Replacements in a minibinder against a DUF7674 protein

The target is a DUF7674 domain-containing protein from Gammaproteobacteria.

Target sequence: MEFLGYGAQDFMYTEKMETFSQFTTNAIKRFDERTVKAHFEYMSNKLKQASKVEAEYIDVYYVESLMWDIKDKKAKQWGWSLLPNNLRALYREMWGDSDF

Starting binder sequence: NNFSPDMTPAEIFAELMRQVYKRHGETMDKIKAAVNSGKPKSETRKLLAQAKKLEREIRSLRDAREAAIEAAQ

In silico complex, binder last:
């Protein structure tokens, strides 16, 4: 990684968060329960201890990006069934629950 | 605007990257301040949407720079 100028650290953090969300979404697409539960538990615990700023980042960069490109309704419903309550609340606020 | 006709392609990409990272950092600073001071979510979500737009610009510039490097080989 080369020298990072002003603002690059924030983008690296938010980019990592979105990338992790895509890793979780891919695990949902392949029905990898162990991985999905591990990812969700990690992010749920992170949200429980988050500052106000970190909670907004989790909401917008992790939760908003989660499952957005899943076309398979069964996979999306299955992923929804595994969401911990605090992440599910954020997801419902962002996207509604009409598909679940 | 810090562009001139004398700039090399590498200098142009470096300046474009600096400008967009600067705008992104300023936007993220505004988000942090707004959240910490209790501003309504409608305000922070507007700033977050702006931040996500700038993040797309950063990715596009990285892709364009990589393509230019590849084409020069």
């Amino acid at each position: 990684m080369e020298f990072l100028g002003y603002g690059a650290q924030d983008f690296m953090y938010t980019e990592k968060m979105e990338t992790f969300s895509q890793f979780t979404t891919n695990a949902i697409k392949r029905f990898d329960e162990r991985t999905v539960k591990a990812h969700f538990e990690y992010m749920s615990n992170k949200l429980k201890q988050a500052s106000k700023v970190e909670a907004e980042y989790i909401d917008v960069y992790y939760v908003e990006s989660l499952m957005w490109d899943i076309k398979d309704k069964k996979a999306k419903q299955w992923g929804w069934s595994l969401l911990p309550n605090n992440l599910r609340a954020l997801y419902r606020e962002m996207w509604g629950d009409s598909d679940f | 605007n810090n562009f001139s006709p004398d700039m090399t392609p590498a200098e142009i990409f470096a300046e474009l990257m600096r400008q967009v990272y600067k705008r992104h950092g300023e936007t993220m600073d505004k988000i942090k301040a707004a959240v910490n001071s209790g501003k309504p979510k409608s305000e922070t979500r507007k700033l977050l949407a702006q931040a996500k737009k700038l993040e797309r610009e950063i990715r596009s510039l990285r892709d364009a720079r990589e393509a230019a490097i590849e084409a020069a080989q």

All structures and binding effects here are computed, not measured, and may be mistaken.

1. Does a candidate with H24F and K32R outperform the starting binder, whose H24 touches the target's D10 and F11 and whose K32 pairs with D10 and touches V53? Yes, it is predicted to bind far better, and it becomes the parent sequence, the base for further replacements. F24 and R32 keep those contacts, and R32 adds a hydrogen bond to target Y57. A greasier ring against F11 and arginine's extra donors may both help, though neither is tested alone.

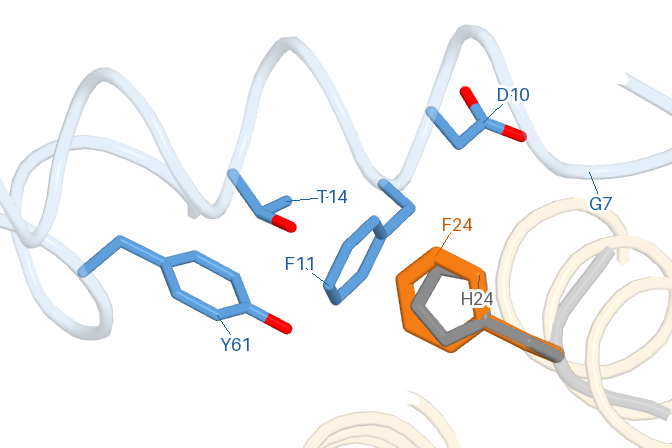
H24F is shown with the old side chain gray, the new one orange, and target G7, D10, F11, T14 and Y61 blue. Here and below, any dashes link polar atoms that lie close in one sampled model; some don't hold up in repeat predictions, and the text doesn't count them.

2. Should I expect M17K and N36M to change binding, given that M17 has no stable target contact and N36 only grazes target V53? Yes, the predicted change is for the worse, so both are dropped. M36 rests against V53 and K17 stays unengaged, while binder K22 loses a backbone hydrogen bond to target Y6. These contacts do not clearly explain the decline.

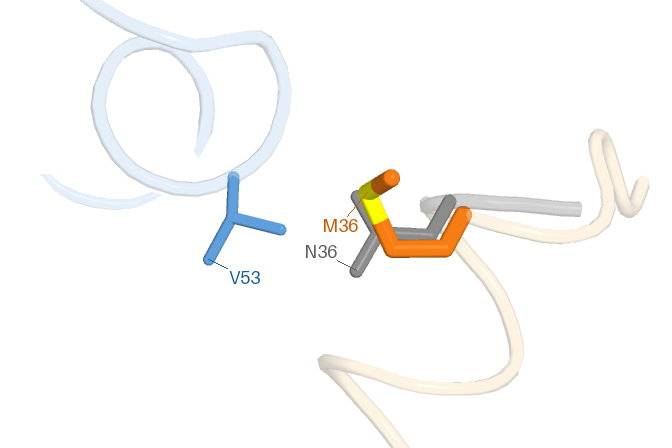
N36M is shown beside target V53.

3. Are F24L and A51P a good or bad idea, when F24 lies against target D10 and F11 and A51 brushes Y61? A bad idea: predicted binding falls sharply, and the parent sequence stays. No reliable bound arrangement emerges. Proline probably disrupts the binder's second helix, and losing the ring at 24 may also cost something.

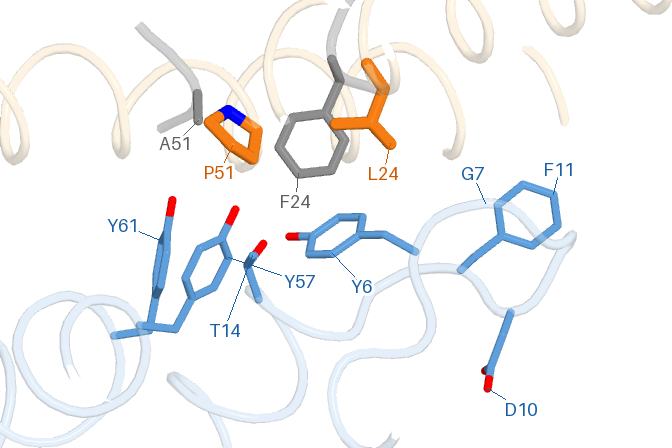
F24L and A51P are shown with target Y6, G7, D10, F11, T14, Y57 and Y61.

4. Is M28Y, which replaces a methionine lying against target D10 and Y57, likely to gain or lose affinity? It is predicted to lose a great deal and is discarded. The binder can no longer be placed with confidence. A rigid, hydroxyl-tipped ring may not fit where flexible methionine does.

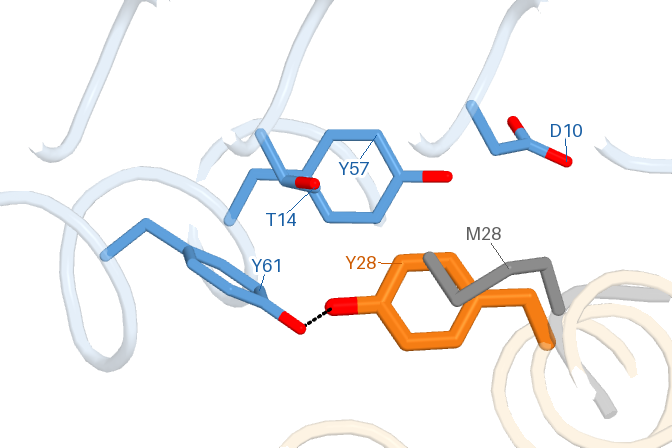
M28Y is shown with target D10, T14, Y57 and Y61.

5. Does L48F, at a second-helix leucine touching target E56 and V60, make a tighter or looser binder? Tighter, by prediction, and it joins the parent sequence. F48 keeps both neighbors and also reaches target Y57 and Y61. The broader ring probably fills this aromatic patch better, outweighing the loss of binder K22's backbone bond to target Y6.

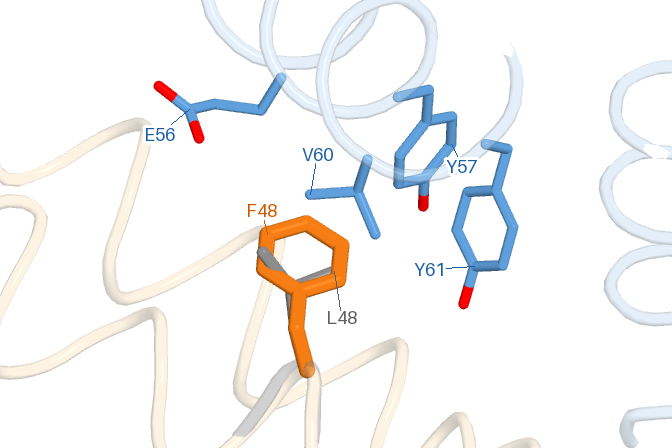
L48F is shown with target E56, Y57, V60 and Y61.

6. Binder D29 hydrogen-bonds to target Y6, R32 engages D10, V53 and Y57, R45 grazes E93, and F48 covers the aromatic patch. Does a candidate with D29E, R32Y, R45K and F48A outperform the parent sequence? No, it is predicted to bind far worse and is dropped. E29 only brushes Y6, Y32 keeps V53 and Y57 but loses the D10 salt bridge, K45 has no steady partner, and A48 reaches only V60. The lost charge pair and emptied patch are plausible causes.

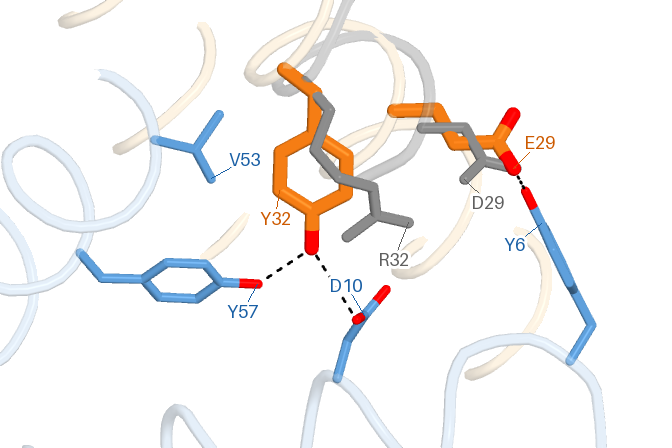
R32Y and D29E are shown with target Y6, D10, V53 and Y57.

7. Binder Y21 touches target G7, A8 and F11, K22 touches Y6, M28 touches D10 and Y57, and K41 pairs with D59 and E93. Should I expect Y21Q, K22I, M28F and K41S to leave binding intact? No, expect it to be much worse; none is kept. Q21 barely meets the target and S41 forms no salt bridges, although I22 retains Y6 and F28 adds target T14 and Y61. The losses may dominate, or a ring at 28 may again fit poorly.

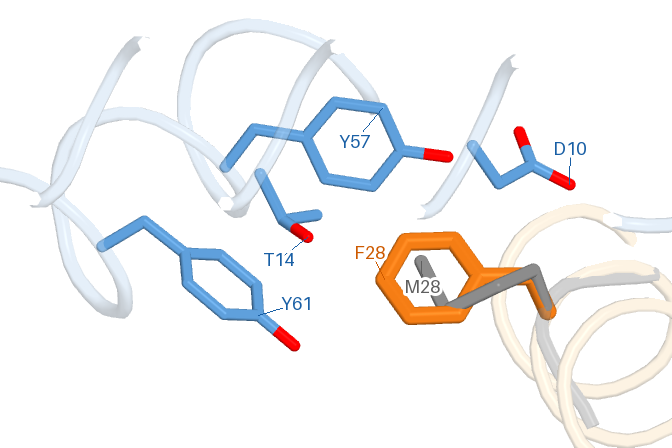
M28F is shown with target D10, T14, Y57 and Y61.

8. Is Y21L a good or bad idea, given that the tyrosine sits against target G7, A8 and F11? Neither, really: predicted binding holds about steady, and the parent sequence is unchanged. L21 keeps A8 and F11, and binder K22 regains its backbone bond to target Y6. Leucine apparently supplies enough nonpolar surface without a ring.

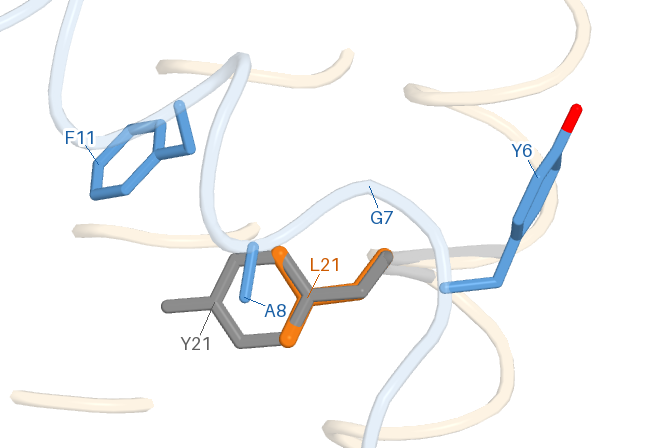
Y21L is shown with target Y6, G7, A8 and F11.

9. Binder F3 and V20 have no stable target contacts, Y21 touches target G7, A8 and F11, and V35 touches target K52, V53 and E56. Is a candidate with F3L, V20T, Y21L and V35I tighter or looser? It is modelled as tighter, and all four enter the parent sequence. L3 and T20 stay off the interface, L21 touches only F11, and I35 keeps valine's partners. Isoleucine may fill its site more fully, but the contacts do not identify the source of the gain.

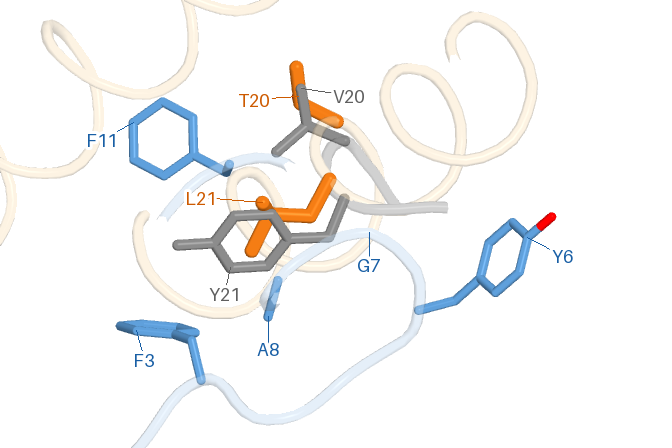
Y21L and V20T are shown with target F3, Y6, G7, A8 and F11.

10. Does F48L, which removes the ring touching target E56, Y57, V60 and Y61, outperform the parent sequence? No, its predicted binding is weaker, so F48 stays. Leucine holds E56 and V60 but misses both tyrosines. This mirrors candidate 5 and supports the idea that reaching those rings matters.

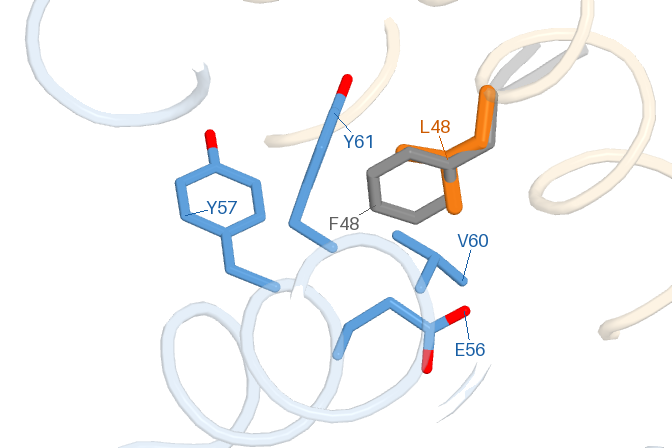
F48L is shown with target E56, Y57, V60 and Y61.

11. Should I expect F24R and I58E to change binding, when both old residues lie against target F11 and F24 also meets D10? Yes, expect a large change for the worse; both are discarded. R24 still touches F11 and hydrogen-bonds to target T14, but E58 disengages and packing around target Y6 is lost. Charged groups are probably poor neighbors for F11's nonpolar ring.

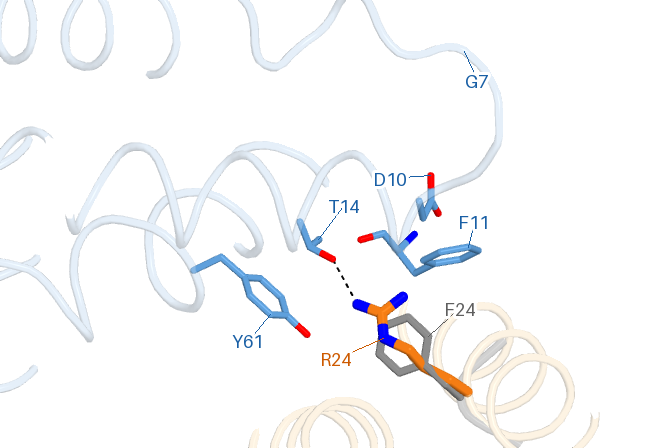
F24R is shown with target G7, D10, F11, T14 and Y61.

12. Binder D29 bonds to target Y6, R32 bonds to D10 and Y57, F48 covers the aromatic patch, and E55 touches F11 and hydrogen-bonds to T14 and Y61. Are D29M, R32F, F48L and E55I a good or bad idea? A bad idea: computed binding drops steeply, and none is kept. The bound position is too uncertain to assign contacts. F48L is unfavorable alone, and removing three polar side chains that bond to the target probably compounds it.

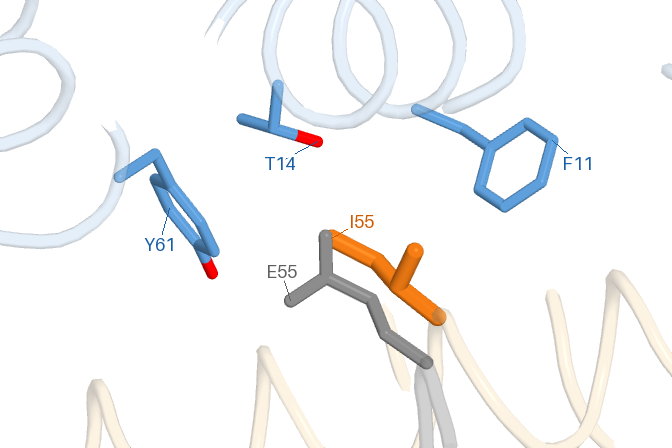
E55I is shown with target F11, T14 and Y61.

13. With binder E26 against target Y6 and I35 against target K52, V53 and E56, are E26R and I35W likely to gain or lose affinity? A large loss is predicted, so the parent sequence stands. R26 still meets Y6, while W35 trades target K52 for Y57. Tryptophan may be too bulky here, though the charge reversal at 26 could also contribute.

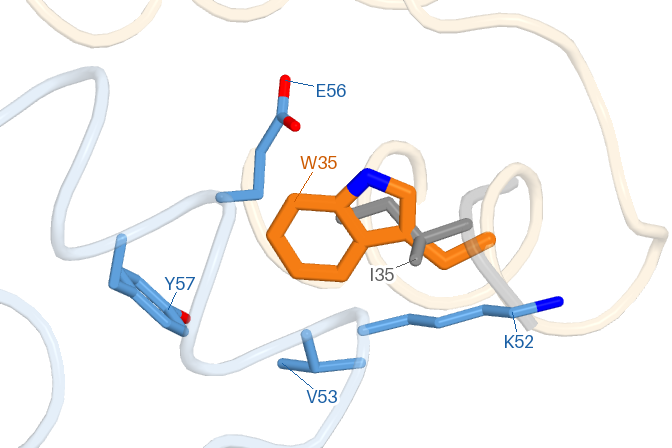
I35W is shown with target K52, V53, E56 and Y57.

14. Binder L21 touches target F11, G25 grazes Y6, G7 and D10, E26 touches Y6, and K41 pairs with E93. Do L21Q, G25Q, E26K and K41R make binding tighter or looser? Far looser, by prediction, and all are dropped. Q25 presses against Y6 and G7 and bonds to D10, and R41 adds a salt bridge to target D59. However, Q21 loses F11, and both K26 and D29 lose their hold on Y6. Glutamine may be too polar at 21 and too large at 25.

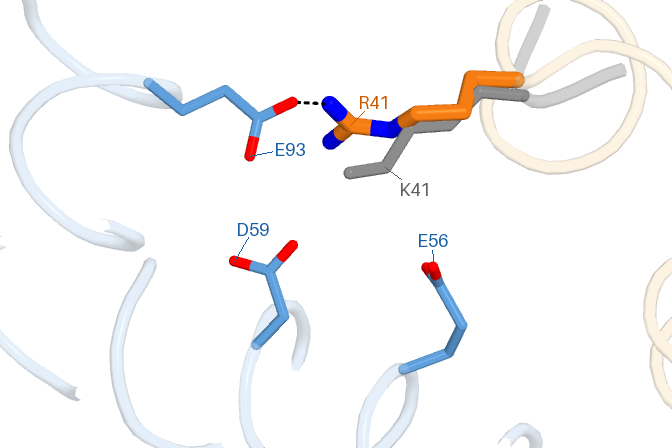
K41R is shown with target E56, D59 and E93.

15. Binder M17 now touches target F3, G25 grazes Y6, G7 and D10, and E66 has no stable partner. Binder K52 pairs with target E18 and E64 and contacts V60 and Y61. Does a candidate with M17E, G25S, K52R and E66A outperform the parent sequence? No, it is predicted to fall far short and is discarded. E17 loses F3, R52 loses E64, and A66 stays unengaged. S25 leans on Y6, whose bond to binder D29 disappears. Lost contacts and crowding at the target's loop could each contribute.

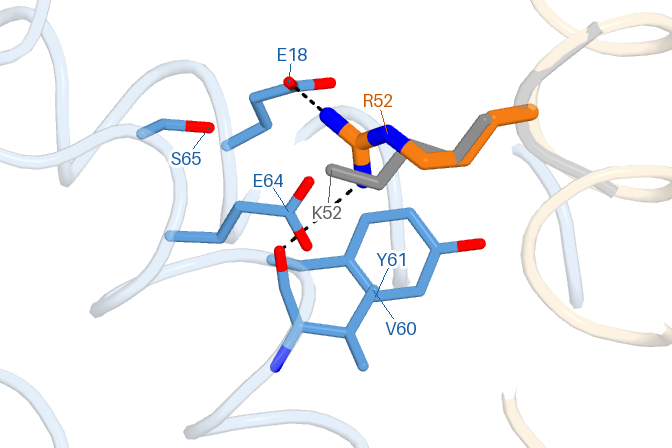
K52R is shown with target E18, V60, Y61, E64 and S65.

16. Should I expect L21V and I58D, both at residues resting on target F11, to leave binding intact? No, expect it to be far weaker; neither is kept. V21 touches target G7 and A8 instead, D58 puts a charge against F11, and several contacts with target Y6 vanish. As in candidate 11, poorer nonpolar cover for F11 is a likely cause.

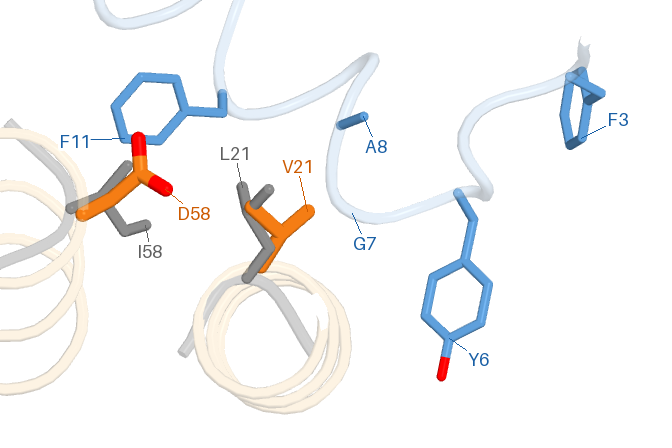
L21V and I58D are shown with target F3, Y6, G7, A8 and F11.

The best design overall is candidate 9, which carries F3L, V20T, Y21L, H24F, K32R, V35I and L48F. It has a confidently modelled interface and is predicted to bind far better than the start.

Final sequence: NNLSPDMTPAEIFAELMRQTLKRFGETMDKIRAAINSGKPKSETRKLFAQAKKLEREIRSLRDAREAAIEAAQ

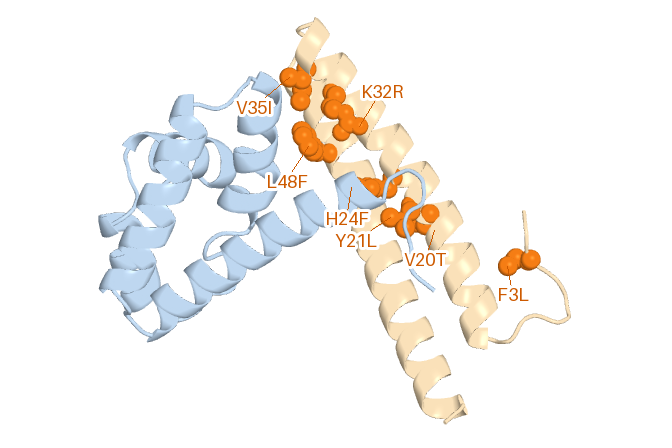
The final complex is shown with the target pale blue, the binder pale orange, and side chains that differ from the start as orange spheres.

What does this target want from a binder? The predictions favor phenylalanine at binder position 48, reaching target Y57 and Y61, and flexible methionine over tyrosine at 28. Single replacements support both, and show that leucine and tyrosine serve about equally at 21.

The remaining preferences come from combined replacements and are less certain. The predictions favor nonpolar cover for target F11 from binder L21, F24 and I58, and a medium-sized branched residue at 35. Around these, they favor binder R32 bonding to target D10 and Y57, D29 to Y6, E55 to T14 and Y61, K41 to E93, and K52 to E18 and E64. They disfavor glutamine at 21, charges at 17, 24 or 58, anything larger than glycine at 25, tryptophan at 35, and proline within the second helix.